# A nanobody against an Azospirillum ArsR regulator

A lone phenylalanine sits in a loop just beyond a helix, the only aromatic residue at the site considered here. It belongs to the target, an ArsR family transcriptional regulator from Azospirillum.

Target sequence: MSMSDQVRRVFDADRRLTCLRILCEGGGRASSSTLEKSLRLFSFGRVDRASTNADVRWLAAAGLVETEELRPDLLAVTISARGERVARGEEFIEGVSRPSRD

Starting nanobody (VHH): QVQLQESGGGLVQAGGSLRLSCAASGTISNFDIMGWYRQAPGKEREFVATITRSGSTNYADSVKGRFTISRDNAKNTVYLQMNSLKPEDTAVYYCAVLSFDRIDVDAEDLYWGQGTQVTVSS

Here is the predicted structure of the unmutated complex.
Amino acid sequence: MSMSDQVRRVFDADRRLTCLRILCEGGGRASSSTLEKSLRLFSFGRVDRASTNADVRWLAAAGLVETEELRPDLLAVTISARGERVARGEEFIEGVSRPSRD
Amino acid sequence: QVQLQESGGGLVQAGGSLRLSCAASGTISNFDIMGWYRQAPGKEREFVATITRSGSTNYADSVKGRFTISRDNAKNTVYLQMNSLKPEDTAVYYCAVLSFDRIDVDAEDLYWGQGTQVTVSS
């Protein structure tokens, strides 16, 4: 694995953790539009809807969220109980960063 | 529907401190993520710090250890304590608020303040 691949994997893992934490703070549900705006505002200025939807689908395949397609390119996203544990650092899964507390 | 009022900017000598405040008011009931951005003349607006309703924080590398973000949920107010200020911290500082109490795709959930000038002299 090249150094650039390692950096990208860490960046992807941080972004996925941020999605889960945003969901927890928002009461467990958000649209992929709200997630996109949150990611752009607070950490990840180059995300777009397609990349946000890809992260959401990755999280769903890992059992961390559930999704419903509201319309093309728009997902309703609900965090699962396992997703909440990962967001709080109570469980670890490869591909999602561990949260830190400042 | 949300109004943001920033305060606390001004002129300060290098090494000094300032505390910025941003009070949020309006019809959206929950302010889930609050944050600060800044824009120096001729530069892009850059991330400074965010804080969630539960108190989780995130900082730009350039301000870690010098700036502290905090919030008072009862007053819907976010603060930025800026210590050890440097001339490169000179910028207009903007408050931002993002709420998650809506799932509708196209709702306006992101609000910006008018900005407050911080000038750090050498």

All structures are predicted, and every outcome is computed from them, not measured. Numbering runs sequentially along each chain, without an antibody scheme, and residues belong to the binder unless marked as the target's. Each step applies script-chosen substitutions to the best design so far.

## Step 1: R53G+I103V

Arg53 in CDR2 becomes glycine, and Ile103 in CDR3 becomes valine. The starting design has no reliable placement on the target, so their contacts are unknown. With R53G+I103V, the binder is predicted to bind about as before. The variant cannot be placed either, and the starting design stays.

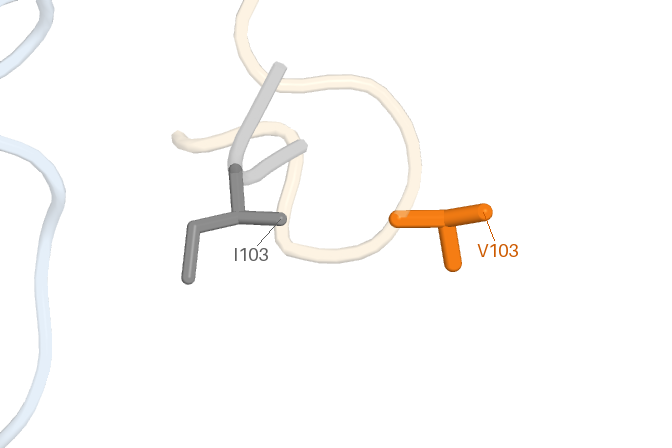
I103V in overlay, with the old side chain gray and the new one orange; target residues, blue in close-ups, are too distant to appear here. Only one of the repeated predictions is pictured each time, with dashes for its possible hydrogen bonds; the description keeps to bonds found in a majority of the models.

## Step 2: L98Y+F100V

In CDR3, Leu98 gains an aromatic ring and Phe100 loses one, neither having known contacts. Provided L98Y+F100V is present, the binder's hold is expected to loosen. There is still no dependable pose to explain why, and the pair is dropped.

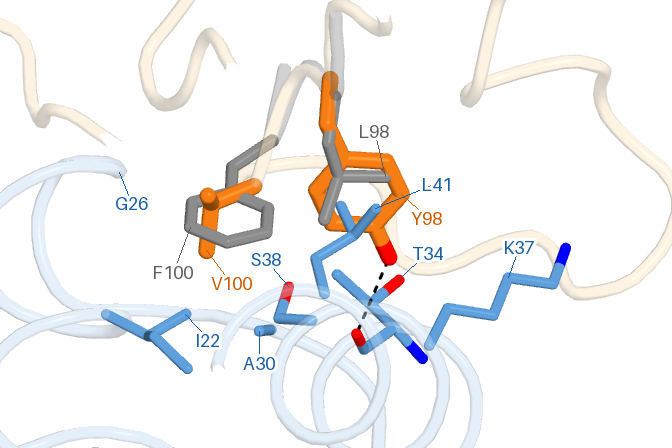
L98Y and F100V, with target residues including Gly26, Thr34, Lys37 and Leu41.

## Step 3: N58Y+E108H

Asn58 in CDR2 becomes tyrosine and Glu108 in CDR3 becomes histidine, again with no known contacts beforehand. The computed call on N58Y+E108H is favorable.

A credible pose now emerges. Tyr58 lies against target Arg21 and Phe42, the lone phenylalanine, and hydrogen-bonds to the arginine, while His108 finds no consistent partner. A ring with a polar tip plausibly suits this mixed patch, although the pairing leaves credit unassigned. Both substitutions carry forward.

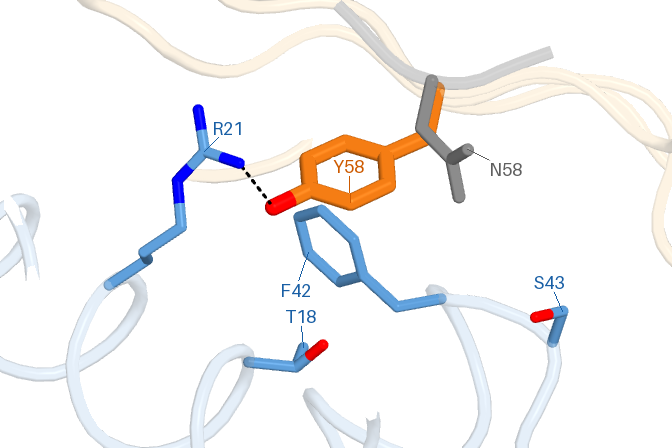
N58Y beside target Thr18, Arg21, Phe42 and Ser43.

## Step 4: I33L+R53W

Ile33 in CDR1 rests against target Ser38, Leu41 and Phe42, while Arg53 grazes target Glu25. Under I33L+R53W, predicted binding is far worse. The binder no longer settles into a clear position. Leucine's different branching may fit the hydrophobic patch poorly, or tryptophan may crowd CDR2. Neither is kept.

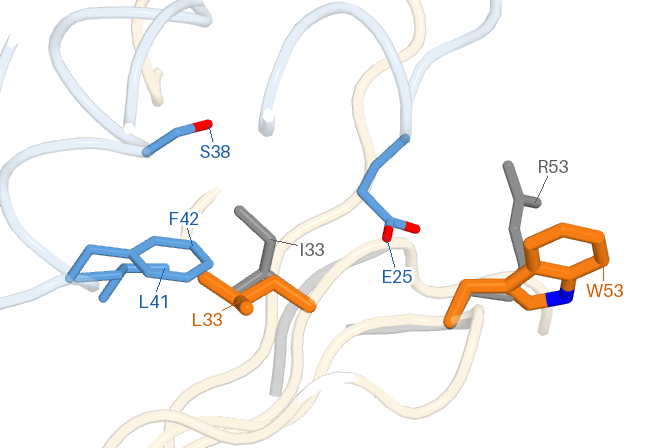
I33L and R53W in overlay, near target Glu25, Ser38, Leu41 and Phe42.

## Step 5: T52G+R53D

Thr52 in CDR2 packs against and hydrogen-bonds to target Glu25, which Arg53 only brushes. With T52G+R53D, the binder is expected to bind less avidly. Its placement becomes uncertain. Glycine removes a hydroxyl and aspartate brings negative charge near a carboxylate, so either could be responsible. The pair is discarded.

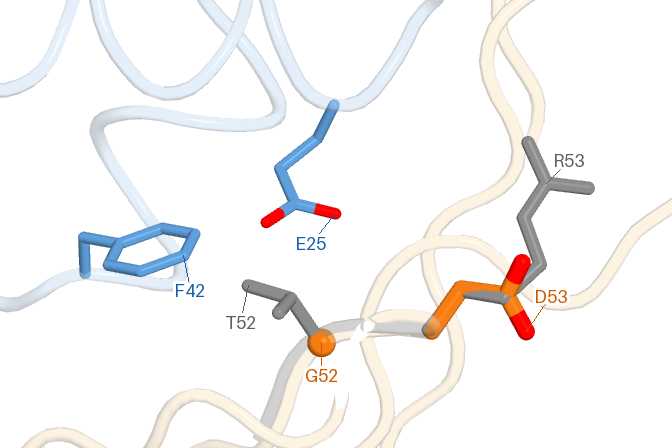
T52G and R53D in overlay, near target Glu25 and Phe42.

## Step 6: D32R+Y58S

Asp32 in CDR1 makes marginal contact with target Glu25, and Tyr58 engages target Arg21 and Phe42. With D32R+Y58S present, the predicted hold loosens sharply. No trustworthy pose remains. Losing the ring is a plausible cause, though the long new arginine may also disturb the loops. Both are set aside.

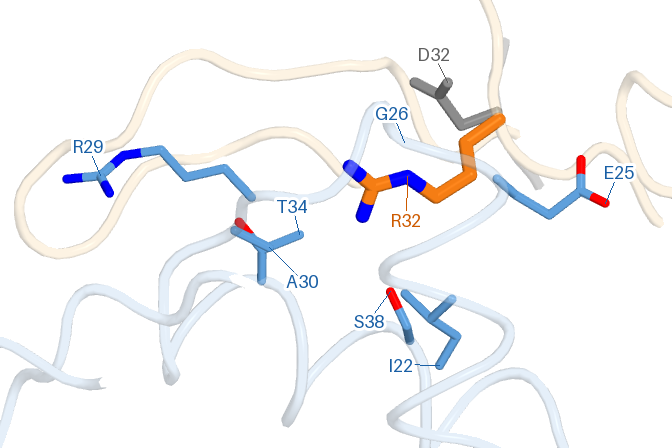
D32R, with target residues including Ile22, Glu25 and Gly26.

## Step 7: A96Y+L98I

At the base of CDR3, Ala96 just reaches target Leu41, and Leu98 lies along target Lys37, Ser38 and Leu41. The prediction for A96Y+L98I is unfavorable. The complex is poorly defined, perhaps because tyrosine is too bulky or because isoleucine branches too near the backbone. The step 3 design stays.

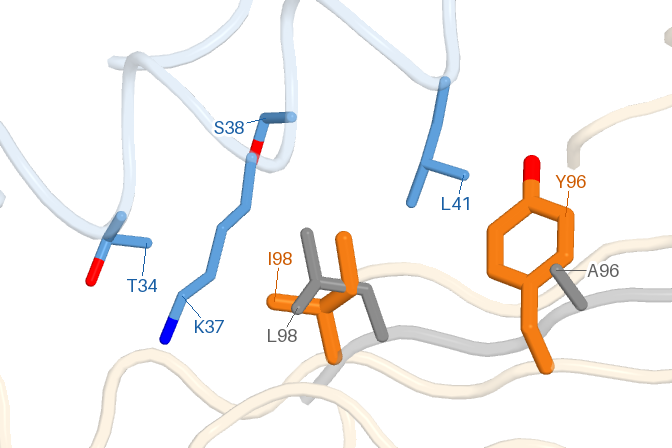
A96Y and L98I beside target Thr34, Lys37, Ser38 and Leu41.

## Step 8: S54T+L98M

Ser54 in CDR2 makes side-chain and backbone hydrogen bonds with target Glu25, while Leu98 covers target Lys37, Ser38 and Leu41. Under S54T+L98M, modelled binding is worse.

Met98 keeps leucine's partners and adds target Thr34, but Thr54 scarcely meets the glutamate, and framework Phe47 comes off target Phe42. The lost hydrogen bonds and aromatic packing probably outweigh methionine's extra reach. Neither substitution is retained.

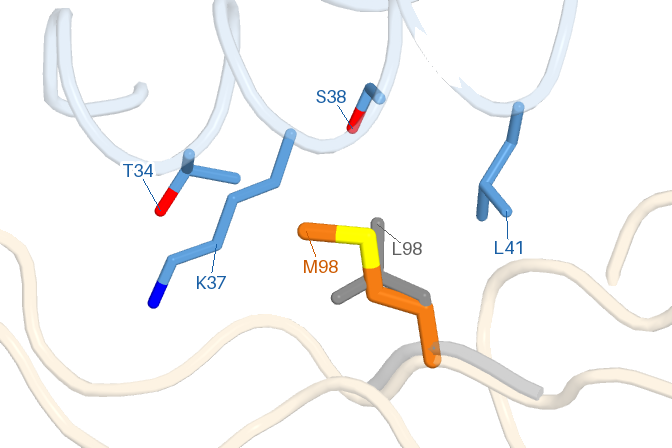
L98M beside target Thr34, Lys37, Ser38 and Leu41.

## Step 9: A107S+L110I

In CDR3, Ala107 skims target Lys37 and Leu110 leans on target Leu41. With A107S+L110I, the binder is predicted to bind more avidly.

Ser107 forms side-chain and backbone hydrogen bonds with target Ser33 and Lys37 and sits against target Thr34. Ile110 spans target Lys37 and Leu41. Elsewhere, Phe100 gains contact with target Glu25, while Thr50 leaves target Phe42. A closer polar and hydrophobic fit along the helix likely explains the gain, and both substitutions carry forward.

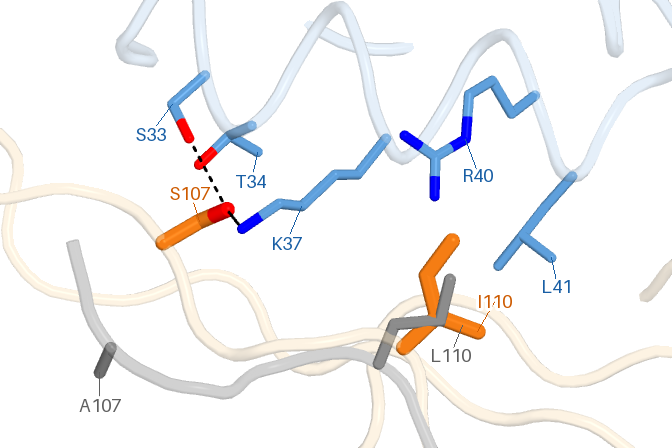
A107S and L110I in overlay, with target Ser33, Thr34, Lys37, Arg40 and Leu41.

## Step 10: L98I+D109Y

Leu98 contacts target Lys37, Ser38 and Leu41, and Asp109 in CDR3 forms a salt bridge with that lysine. Provided L98I+D109Y is present, the hold is expected to loosen greatly. The variant cannot be reliably placed. Tyrosine cannot replace the charge pairing, but L98I, shared with step 7, is also suspect. Both are dropped.

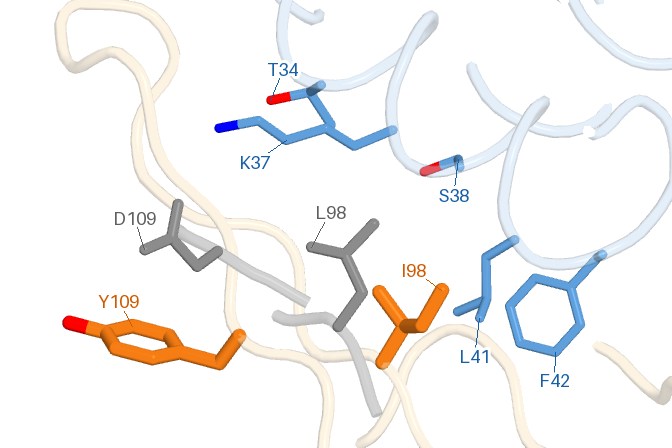
L98I and D109Y, with target residues including Lys37, Ser38 and Leu41.

## Step 11: R53E+Y58I

Arg53 lies at the fringe of target Glu25. Tyr58 still rests on target Arg21 and Phe42, now without its hydrogen bond. The computed call on R53E+Y58I is strongly unfavorable. No clear pose survives. Glutamate may repel the target's glutamate, and isoleucine may be a poor substitute for a flat ring. Neither is kept.

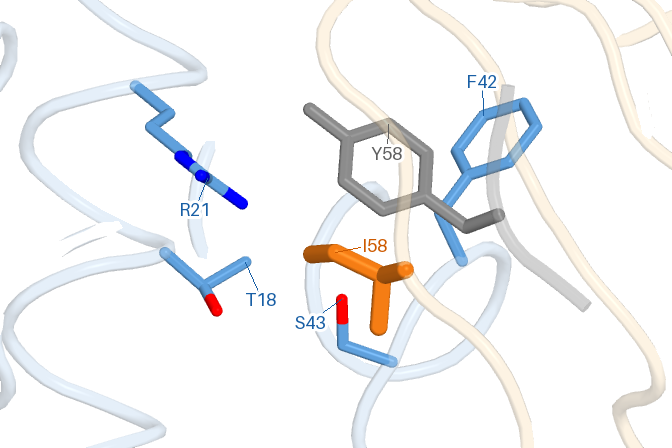
Y58I beside target Thr18, Arg21, Phe42 and Ser43.

## Step 12: S99R

Ser99 in CDR3 has no lasting contact with the target. Under S99R, predicted binding is better.

Arg99 has no lasting contact either. However, Asp106 gains a salt bridge with target Lys37, while Ser107 loses its backbone hydrogen bond to target Ser33. The effect seems indirect, perhaps because a positive charge helps arrange this aspartate-rich loop. S99R joins the best design so far.

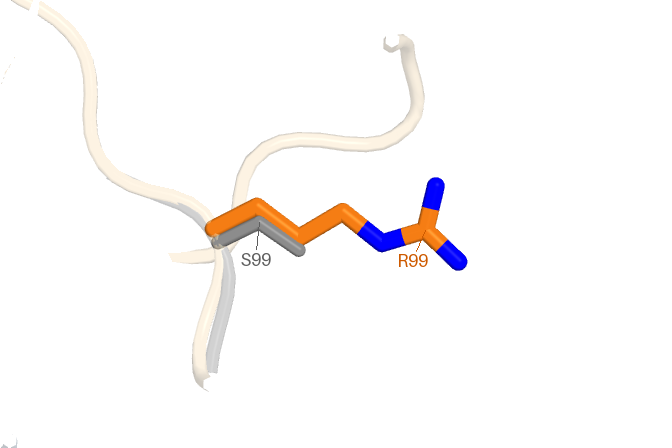
S99R, with no target residue near enough to draw.

## Step 13: N30R+S56L

Asn30 in CDR1 has no regular target partner, and Ser56 in CDR2 lightly touches target Glu25. With N30R+S56L, the binder is predicted to bind less avidly. Neither new side chain engages the target consistently. Arg53 gains a backbone hydrogen bond to target Glu25, but Glu44 loses its salt bridge with target Arg46 and Trp112 leaves target Leu41. These framework losses may account for the decline, and the pair is discarded.

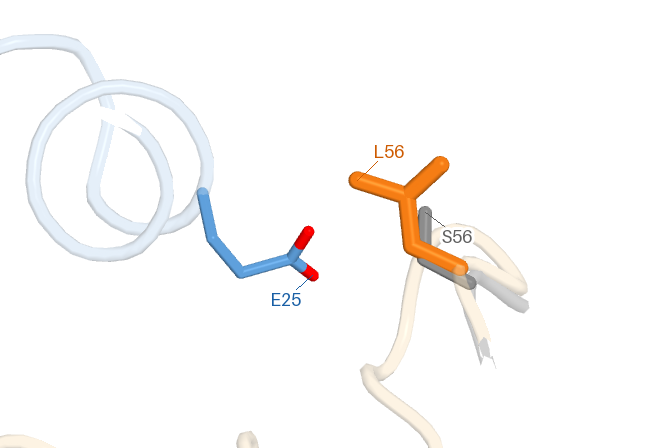
S56L near target Glu25.

## Step 14: S54I+Y58S

Ser54 hydrogen-bonds to target Glu25, and Tyr58 covers target Arg21 and Phe42. With S54I+Y58S present, the modelled hold loosens drastically. The pose becomes unreliable. A hydrophobic group replaces a hydrogen-bond donor while a small polar group replaces a ring, so both positions probably match their partners less well. The step 12 design stays.

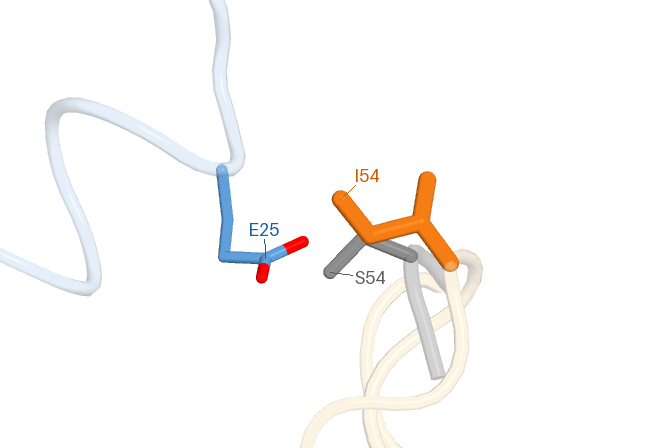
S54I in overlay, near target Glu25.

## Step 15: F100I

Phe100 spreads across target Glu25, Gly26 and Thr34. The prediction for F100I is unfavorable. Ile100 keeps target Gly26 and Thr34 but misses the glutamate, and Asp106 loses its salt bridge with target Arg49. Glycine leaves a helix surface open, and a broad ring likely covers it better than a short branched chain does. Phe100 is retained.

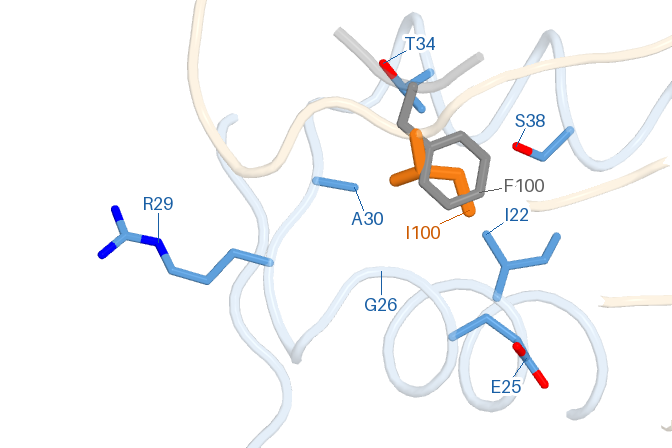
F100I, with target residues including Glu25, Gly26 and Thr34.

## Step 16: A96S+D104N

Both CDR3 residues make only glancing contacts, Ala96 with target Leu41 and Asp104 with target Leu70 and Arg71. Under A96S+D104N, computed binding is far worse.

Ser96 still grazes the same leucine, Asn104 has no steady partner, and the binder shifts. New CDR3 contacts form with target Gly26, Arg29 and Ala30, but Ile33 leaves target Ser38, Phe100 leaves target Glu25 and Ile103 leaves target Arg29. One or both original residues may help position the loop, and both stay.

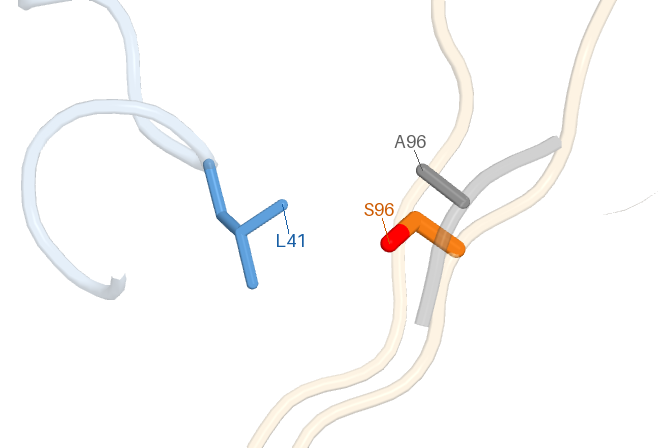
A96S near target Leu41.

## Step 17: V97I+I103V

Val97 in CDR3 brushes target Leu41, while Ile103 nestles among target strand residues Arg29, Ala30, Ser31 and Ala76. With V97I+I103V, the binder is expected to bind far less avidly. It has no dependable placement. Valine may underfill the strand patch, or Ile97 may strain the loop's base. I103V was part of a neutral pair in step 1, but that design had no defined pose to lose. Both substitutions are dropped.

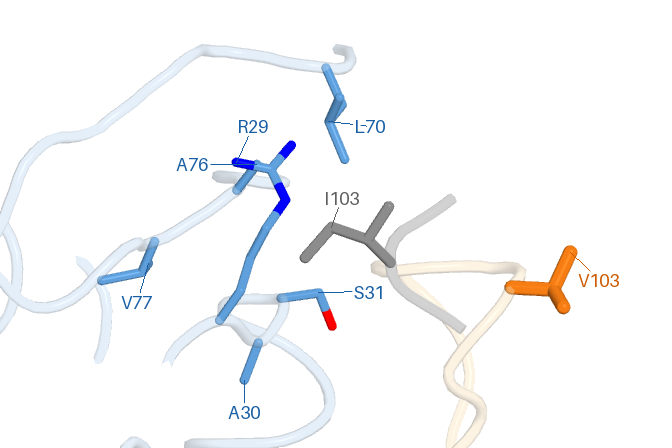
I103V in overlay, with target residues including Arg29, Ala30, Ser31 and Ala76.

## Step 18: N30R

Asn30, which has no consistent target contact, now changes alone. Provided N30R is present, the hold is predicted to loosen. Arg30 finds no partner, and the bridge from Glu44 to target Arg46 disappears, as in step 13. N30R is therefore enough to cause that modelled loss, although the contacts do not explain how. Asn30 stays.

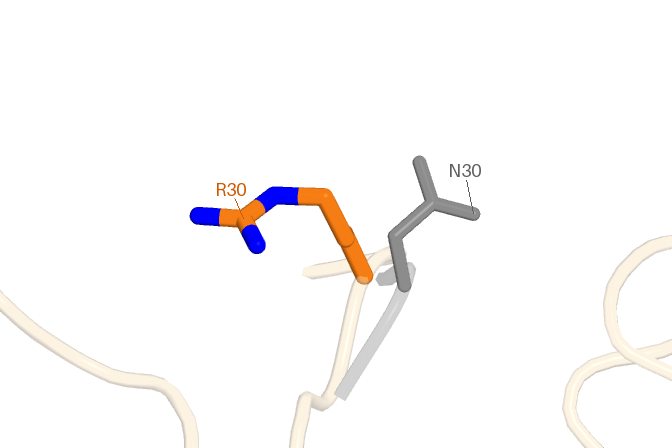
N30R, with no target residue near enough to draw.

## Step 19: R53N+D106T

Arg53 grazes target Glu25. Asp106 in CDR3 hydrogen-bonds to target Ser33 and forms salt bridges with target Lys37 and Arg49. The computed call on R53N+D106T is strongly unfavorable.

Asn53 keeps the marginal contact, but Thr106 only skims target Ser31, Thr34, Leu70 and Leu74. The binder shifts, bringing Arg102 to target Gly26 and His108 to target Thr34, while Ile33, Leu98 and Phe100 each lose some packing. Removal of the carboxylate is the likelier cause, though it is not isolated. Neither substitution is kept.

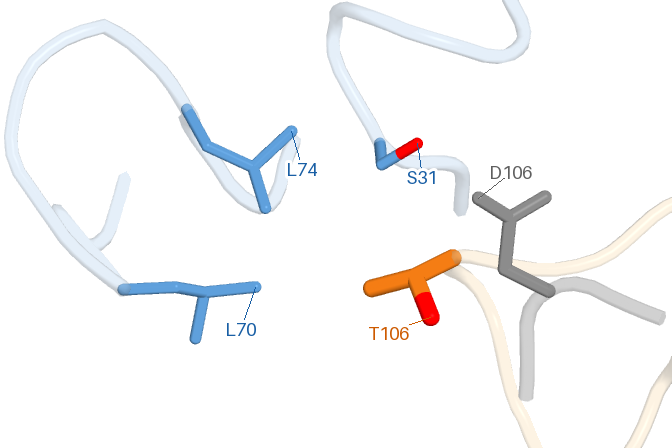
D106T in overlay, near target Ser31, Leu70 and Leu74.

## The final design and what the target wants

The overall best is the step 12 design, N58Y+S99R+A107S+E108H+L110I. It has a confidently modelled interface and is predicted to bind far better than the start.

Final sequence: QVQLQESGGGLVQAGGSLRLSCAASGTISNFDIMGWYRQAPGKEREFVATITRSGSTYYADSVKGRFTISRDNAKNTVYLQMNSLKPEDTAVYYCAVLRFDRIDVDSHDIYWGQGTQVTVSS

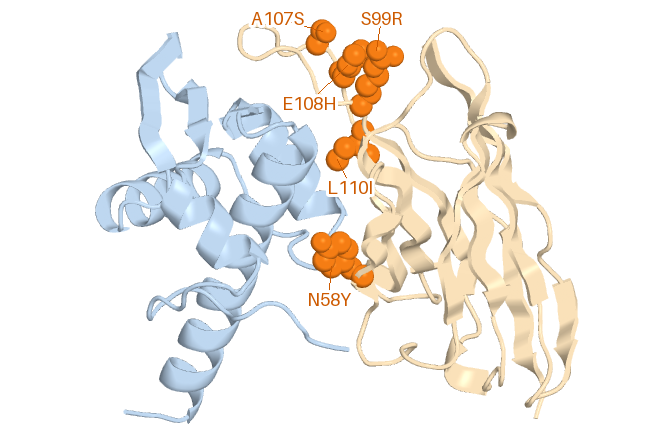
The whole final complex, with the target pale blue, the binder pale orange and side chains that differ from the start as orange spheres.

The predictions favor hydrophobic and aromatic cover for target Leu41 and Phe42. Ile33 touches both. Tyr37, Leu98, Ile110 and Trp112 surround the leucine, with Tyr37 also hydrogen-bonding to its backbone, while Phe47 and Tyr58 meet the phenylalanine. Further along, they favor a broad ring at position 100 over target Gly26 and an isoleucine at 103 against the strands.

Around this packing, the models favor complementary polar groups. The small hydroxyl side chains of Thr52 and Ser54 serve target Glu25. Asp106 pairs with target Lys37 and Arg49, Glu44 pairs with target Arg46, and His108 adds a backbone hydrogen bond to target Lys37. Arginine helps at position 99 and hurts at 30 without steady contact in either place, so residues off the interface also matter.

The clearest substitutions to avoid are F100I and N30R, each unfavorable alone. On the less direct evidence of pairs, the predictions also discourage removing the ring at 58, replacing Leu98, putting acids at 53 near target Glu25, altering the hydroxyl residues at 52 and 54, and neutralizing the CDR3 aspartates at 104, 106 and 109.